# A minibinder interface on a cysteine hydrolase

An arginine stands at the edge of a hydrophobic patch on the target, a cysteine hydrolase family protein from Rosenbergiella epipactidis. The binder is a 64-residue miniprotein with three helices. Every structure and outcome here comes from prediction, and no binding has been measured.

Target sequence: MFLLPEDTQVIFCDMHQPLINQSVTMSPSALAINNTVLAELCAHFHLTTSFLTVPVSEEPAGVIDSLKFLQTSINTFHRFDANPFEDTSFVDQLNRQPEKTIVISGFSTEIGVMFTALGALRRGYRVIIAIDAVGSRSTRTENAVINTLTSVGVQILPLATIAVSLESDFSTPIGKKVLSCIGRIKQ

Starting binder: SKKAKKLWKELQKLYAKMYKDGYANGFSDDDEDDEEYKEFMKLLDKFAKELKKELKERKKEKNN

Folding the sequences together gives this model.
């Protein structure tokens, strides 16, 4: 498999600490670490990134701290609907970007991740889910949703495979960064 | 397709209802016999079938 950095963008779904604390299919700490690794890969390869957010309780909870170094007001889309494609700003930003491949991560697999994946697929994007960077409150539900997403043409890949697909020559400076990232991925 | 769009909106509507009813973070493993869980999975399956048809038709139009 092969990914071109100039044709690949990453969407982080709803990575709010109060939400991810409920994850059982990936522990909250593993989910946070793996999304941080994905964010560092985005920085190494200069990938276009977007952050989707939802309201969480009454506190103004942003995304987890380890992702904030990539986050800007321009690439962050706060929404009330589970489906991000109801947000005109997000749709407009996506339409302005040339990248045809979207990697999706975050929480939960059956809500923000699923609606983002299906909406992107319907719009003609190649959609990849980083399976060890998504999580859910329910193993059964996550498995069922992942099976459905696979059946419609969404690719389900480990984060390590995504990383190697961006650069497979580990002797290069960026390849050594890829190896370092892979070594930090949690199960 | 009109059918896929309808199913998509029904899926969104069900999630909006579940959000208000305390399902904002998705389903737990204890929800297996919940009628809302069953309805969600049924709608998702129907939508997936219609989406597969839509994507196949787009490929045929592109190849012509």

Each candidate is made from the working design, the best so far, and compared with it. Replacements are always in the binder.

## The central patch and its borders

Problem: What do Glu32Asn in helix 2 and Phe47Arg in helix 3 do together?

Solution: The pair is predicted to be damaging and is dropped. Glu32 forms a salt bridge with target Arg140, and Phe47 rests against target Leu118 and Arg122. The candidate cannot be placed reliably, so its contacts explain nothing, and either replacement could be responsible.

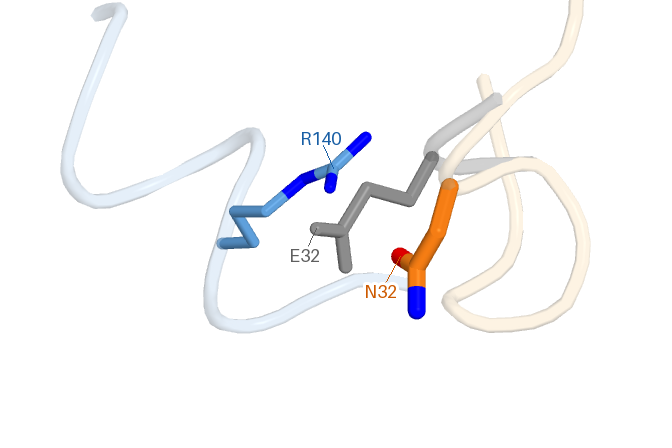
Glu32Asn beside target Arg140, with the old side chain gray, the new one orange and target residues blue. Dashes in these pictures mark polar contacts in a single prediction; a bond that most other predictions lack is treated as absent in the text.

Problem: What follows from Leu51Phe in helix 3?

Solution: The modelled interaction gets weaker, so Leu51 stays. The ring keeps leucine's contacts with target Arg122 and Val152 and adds Leu121. However, binder Leu55 loses Leu121 and Phe47 loses Arg122, suggesting that the extra bulk displaces its neighbours.

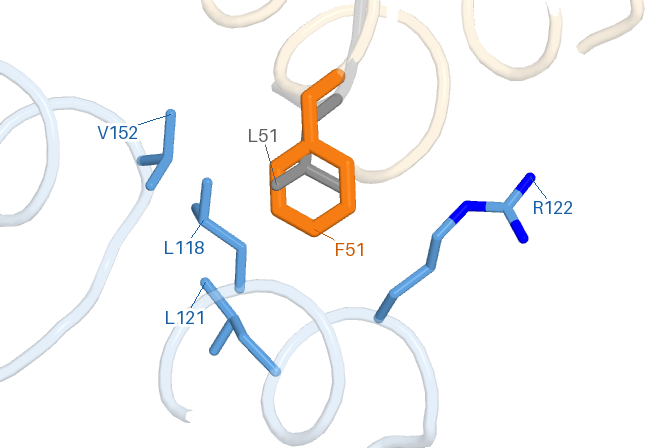
Leu51Phe with target Leu118, Leu121, Arg122 and Val152.

Problem: How do the loop replacements Tyr19Phe and Asn25Gly fare?

Solution: Together they are expected to help, and both join the working design. Position 19 grazes the target before and after. Position 25 trades a hydrogen bond to target Gln22 for a backbone bond to Ser108, and binder Ala24 gains one to target Arg137. Glycine's flexibility may let the loop settle, though neither replacement is isolated.

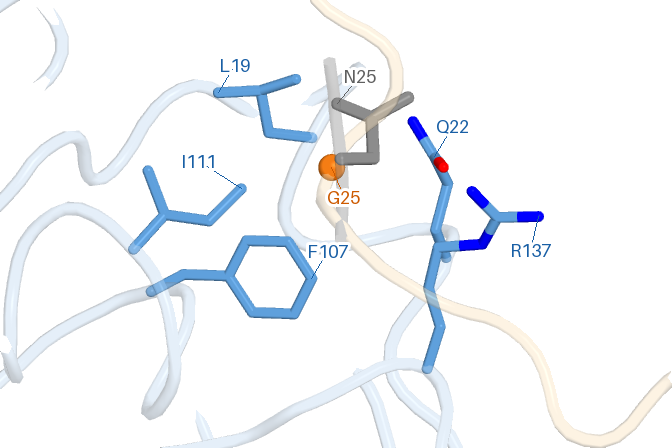
Asn25Gly with target Leu19, Gln22, Phe107, Ile111 and Arg137.

Problem: What is the effect of Leu11Trp in helix 1?

Solution: It is predicted to be tolerated, without gain, and Leu11 remains. Leucine touches target Phe115, while tryptophan also reaches Met114 and Leu118. Lost hydrogen bonds from binder Tyr15 and Ala24 may offset the broader packing.

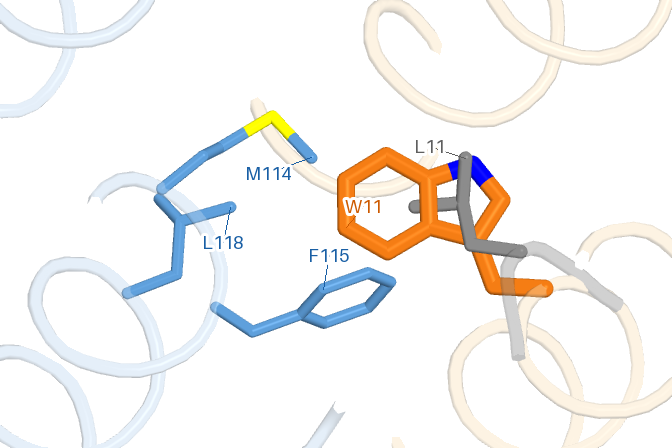
Leu11Trp with target Met114, Phe115 and Leu118.

Problem: What happens with Lys5Asp and Gln12Ser, both in helix 1?

Solution: The pair is predicted to be advantageous and is carried forward. Lys5 only brushes the like-charged target Arg122, whereas aspartate forms a salt bridge with it. Gln12 bonds to target Asp81, Asn83 and Glu86 and touches Phe115; serine keeps just the Asn83 bond. The charge reversal is a plausible cause, but the two effects are not separated.

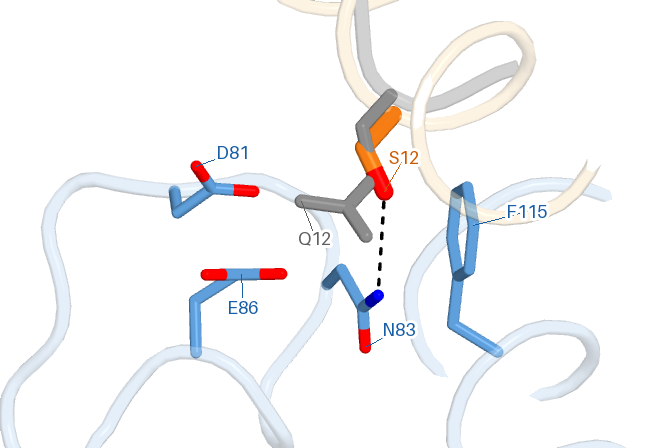
Gln12Ser with target Asp81, Asn83, Glu86 and Phe115.

## Around the binder's loop

Problem: What does Ser28His do in the loop?

Solution: It is predicted to be harmless but no better, and is set aside. Serine hardly meets the target, while histidine lies against target Arg137 and hydrogen-bonds to it. The contacts do not explain why this brings no gain.

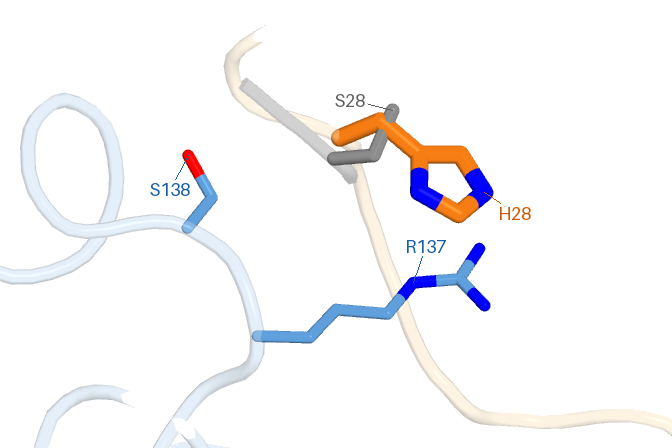
Ser28His with target Arg137 and Ser138.

Problem: How does Phe27Leu in the loop combine with Phe47Lys in helix 3?

Solution: The modelled interaction gets much weaker, and both are discarded. Leu27 preserves the backbone bond to target Glu110. Lys47 replaces aromatic packing on target Leu118 and Arg122 with a positive charge near that arginine. Repulsion and lost packing are likely contributors, although Leu27 may share the blame.

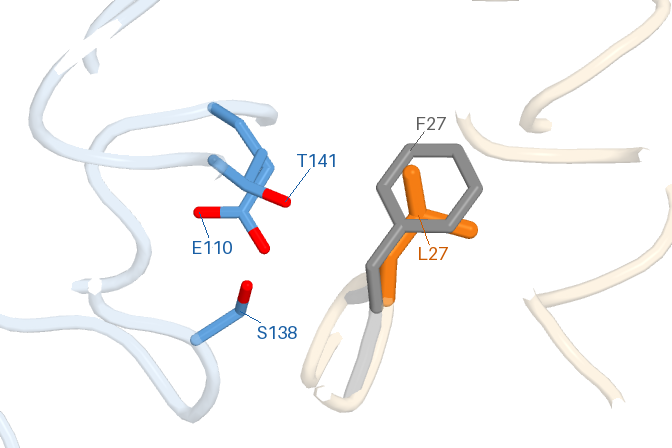
Phe27Leu with target Glu110, Ser138 and Thr141.

Problem: What comes of Asp29Gln in helix 2?

Solution: The modelled interaction holds level, so Asp29 stays. Glutamine still touches target Ser138 but gives up aspartate's hydrogen bonds to Ser138 and the Thr139 backbone. New bonds may compensate: binder Glu32 reaches target Ser138 and Thr141, and binder Tyr37 reaches Thr141.

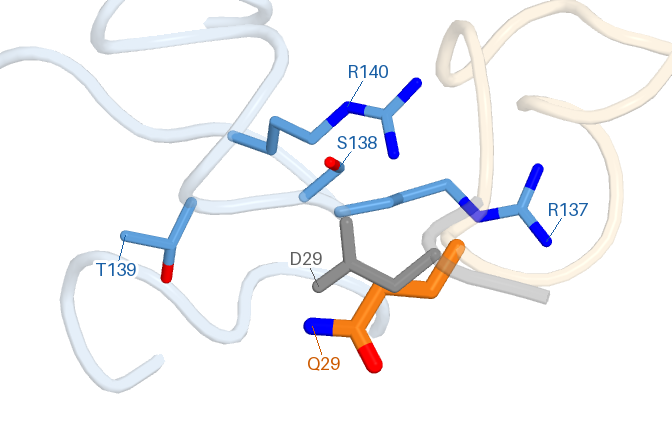
Asp29Gln with target Arg137, Ser138, Thr139 and Arg140.

Problem: What about Phe27Tyr in the loop with Asp29Phe in helix 2?

Solution: This pair is predicted to be tolerated, no more, and is not kept. Both new rings merely skim the target, and the bonds to target Glu110, Ser138 and Thr139 disappear. Fresh packing, including binder Met18 on target Ile111 and binder Phe19 on target Pro55, may balance the loss.

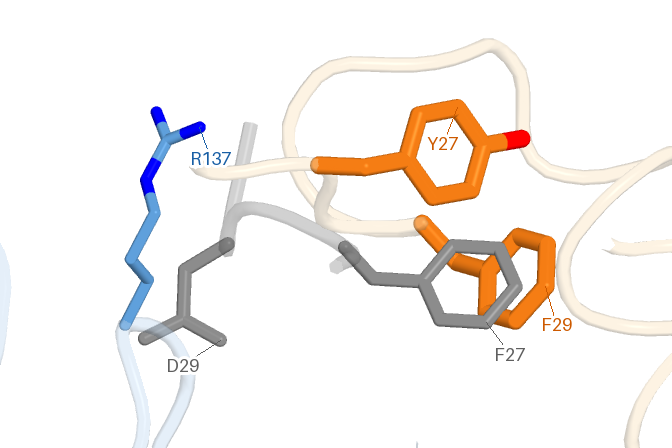
Phe27Tyr and Asp29Phe near target Arg137, with the old binder laid onto the new pose.

Problem: How does Phe27His fare in the loop?

Solution: It is expected neither to help nor to hurt, and Phe27 remains. Histidine retains the backbone bond to target Glu110 and lies against Glu110 and Thr141, while binder Tyr15 loses its bond to Glu110. A backbone bond needs no particular side chain, which may explain the latitude.

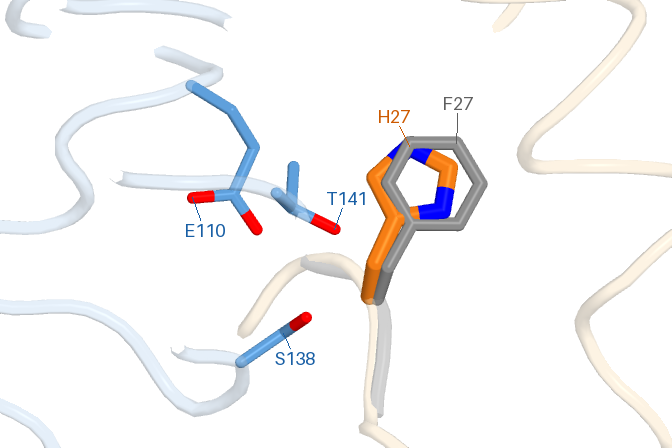
Phe27His with target Glu110, Ser138 and Thr141.

Problem: What does the loop replacement Gly25Gln change?

Solution: Predicted binding stays about the same, and Gly25 is retained. Glycine now touches the target only lightly, whereas glutamine packs against target Gln22 and Arg137 and bonds to the latter. Glycine is apparently not essential here.

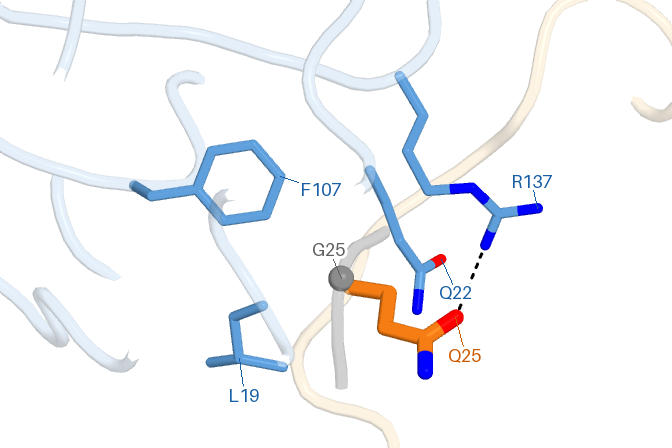
Gly25Gln with target Leu19, Gln22, Phe107 and Arg137.

## The long helices

Problem: What results from Glu54Trp in helix 3?

Solution: It is predicted to be very harmful and is rejected. Glutamate's salt bridge with target Arg122 gives way to ring packing, and binder Arg58 loses its bond to that residue's backbone. A bulky neutral ring seems a poor substitute for the opposite charge.

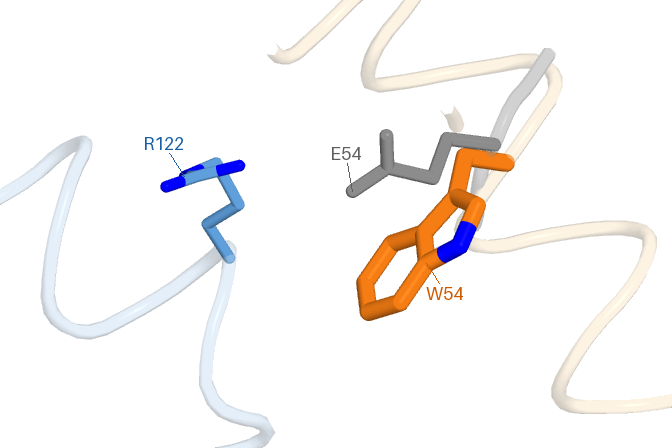
Glu54Trp with target Arg122.

Problem: How do Leu11Phe in helix 1 and Phe47Asn in helix 3 perform?

Solution: They are expected to hurt, and neither is adopted. Phe11 adds target Met114 to the Phe115 contact, but binder Leu44 loses Met114. Small, polar Asn47 leaves target Leu118 and Arg122 and finds no lasting partner. Losing that ring may be costly, though it is not tested alone.

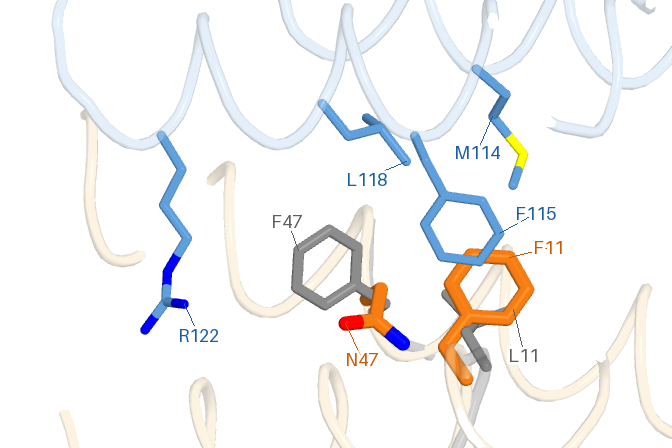
Leu11Phe and Phe47Asn with target Met114, Phe115, Leu118 and Arg122.

Problem: And Leu11Phe with Leu55Val, in helix 3?

Solution: The modelled interaction gets weaker, leaving the working design unchanged. Phe11 again reaches target Met114 and Phe115, and Val55 keeps leucine's contact with target Leu121. The contacts offer no clear cause. Valine suits helices less well than leucine, but Phe11 could also be responsible.

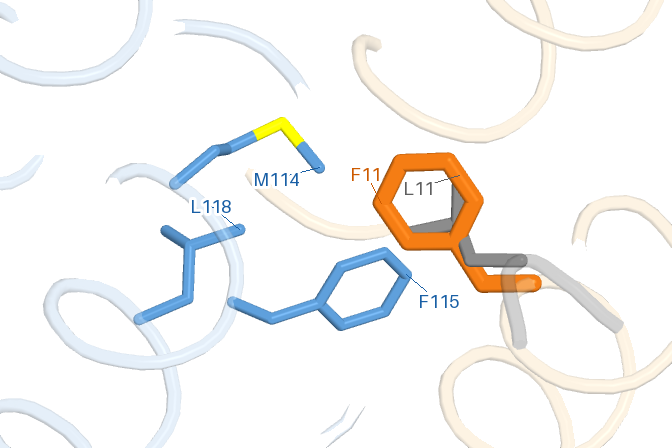
Leu11Phe with target Met114, Phe115 and Leu118.

## The charged edges

Problem: What is the effect of Asp29Glu in helix 2?

Solution: It is predicted to be helpful and enters the working design. As with glutamine, position 29 loses its hydrogen bonds but still touches target Ser138, while binder Glu32 and Tyr37 gain bonds. Since glutamine brings no gain, the longer side chain may pay off only with a negative charge, near target Arg137 and Arg140.

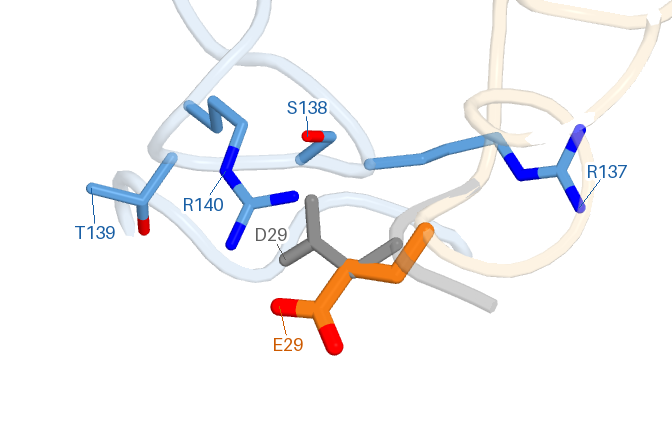
Asp29Glu with target Arg137, Ser138, Thr139 and Arg140.

Problem: What happens with Asp5Gly in helix 1?

Solution: This replacement is predicted to be damaging, so Asp5 stays. Glycine cannot keep the salt bridge to target Arg122 and may also loosen the helix. The result supports a role for the acid here.

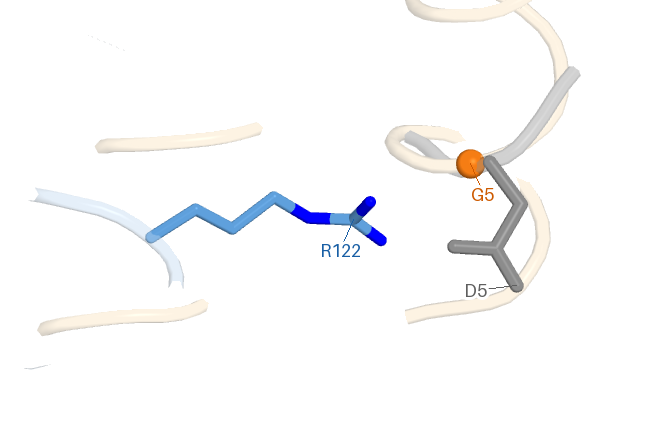
Asp5Gly with target Arg122.

Problem: What do Asp45Lys and Arg58Gln do in helix 3?

Solution: The pair is expected to hurt and is left behind. Position 45 has no lasting target contact either way, and Gln58 keeps arginine's bond to the backbone of target Arg122. These contacts do not explain the decline, although packing shifts elsewhere, with binder Trp8 leaving target Phe85.

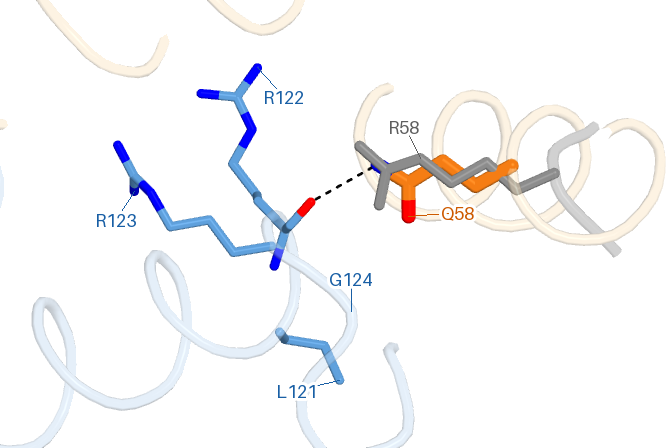
Arg58Gln with target Leu121, Arg122, Arg123 and Gly124.

Problem: How does Arg58Met fare in helix 3?

Solution: It is predicted to be harmless, with no advantage, and Arg58 remains. Methionine only grazes target Arg122 and cannot make the hydrogen bond, which suggests that this bond contributes little.

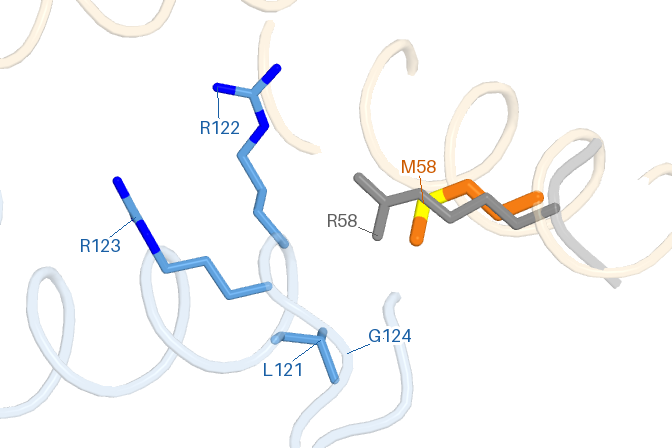
Arg58Met with target Leu121, Arg122, Arg123 and Gly124.

## The whole interface

The best design carries Lys5Asp, Gln12Ser, Tyr19Phe, Asn25Gly and Asp29Glu. Its modelled interaction is much stronger than that of the starting binder, and its interface is predicted with confidence.

Final binder: SKKADKLWKELSKLYAKMFKDGYAGGFSEDDEDDEEYKEFMKLLDKFAKELKKELKERKKEKNN

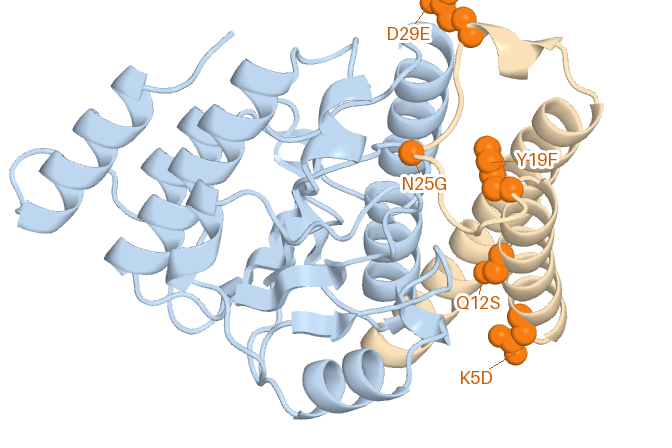
The final complex, with the target pale blue, the binder pale orange and side chains that differ from the start as orange spheres.

The predictions favor a hydrophobic centre with acidic edges. Binder Trp8, Leu11, Phe40, Leu44, Phe47, Leu51 and Leu55 cover target Met114, Phe115, Leu118, Leu121 and Val152, while binder Tyr15, Tyr23 and Phe27 gather around target Ile111. Acids at binder positions 5 and 54 pair with target Arg122. At the other edge, glutamate is favored at 29, beside Glu32 and its salt bridge to target Arg140. The binder's loop bonds through its backbone to target Glu110 and Arg137, and positions 25, 27 and 28 allow some variety, as does 58 in helix 3.

The predictions disfavor removing either acid beside target Arg122 or enlarging binder Leu51 to phenylalanine. They also caution against positive or polar residues at 47, although these appear only in paired replacements. Extra contacts alone are no promise of stronger predicted binding.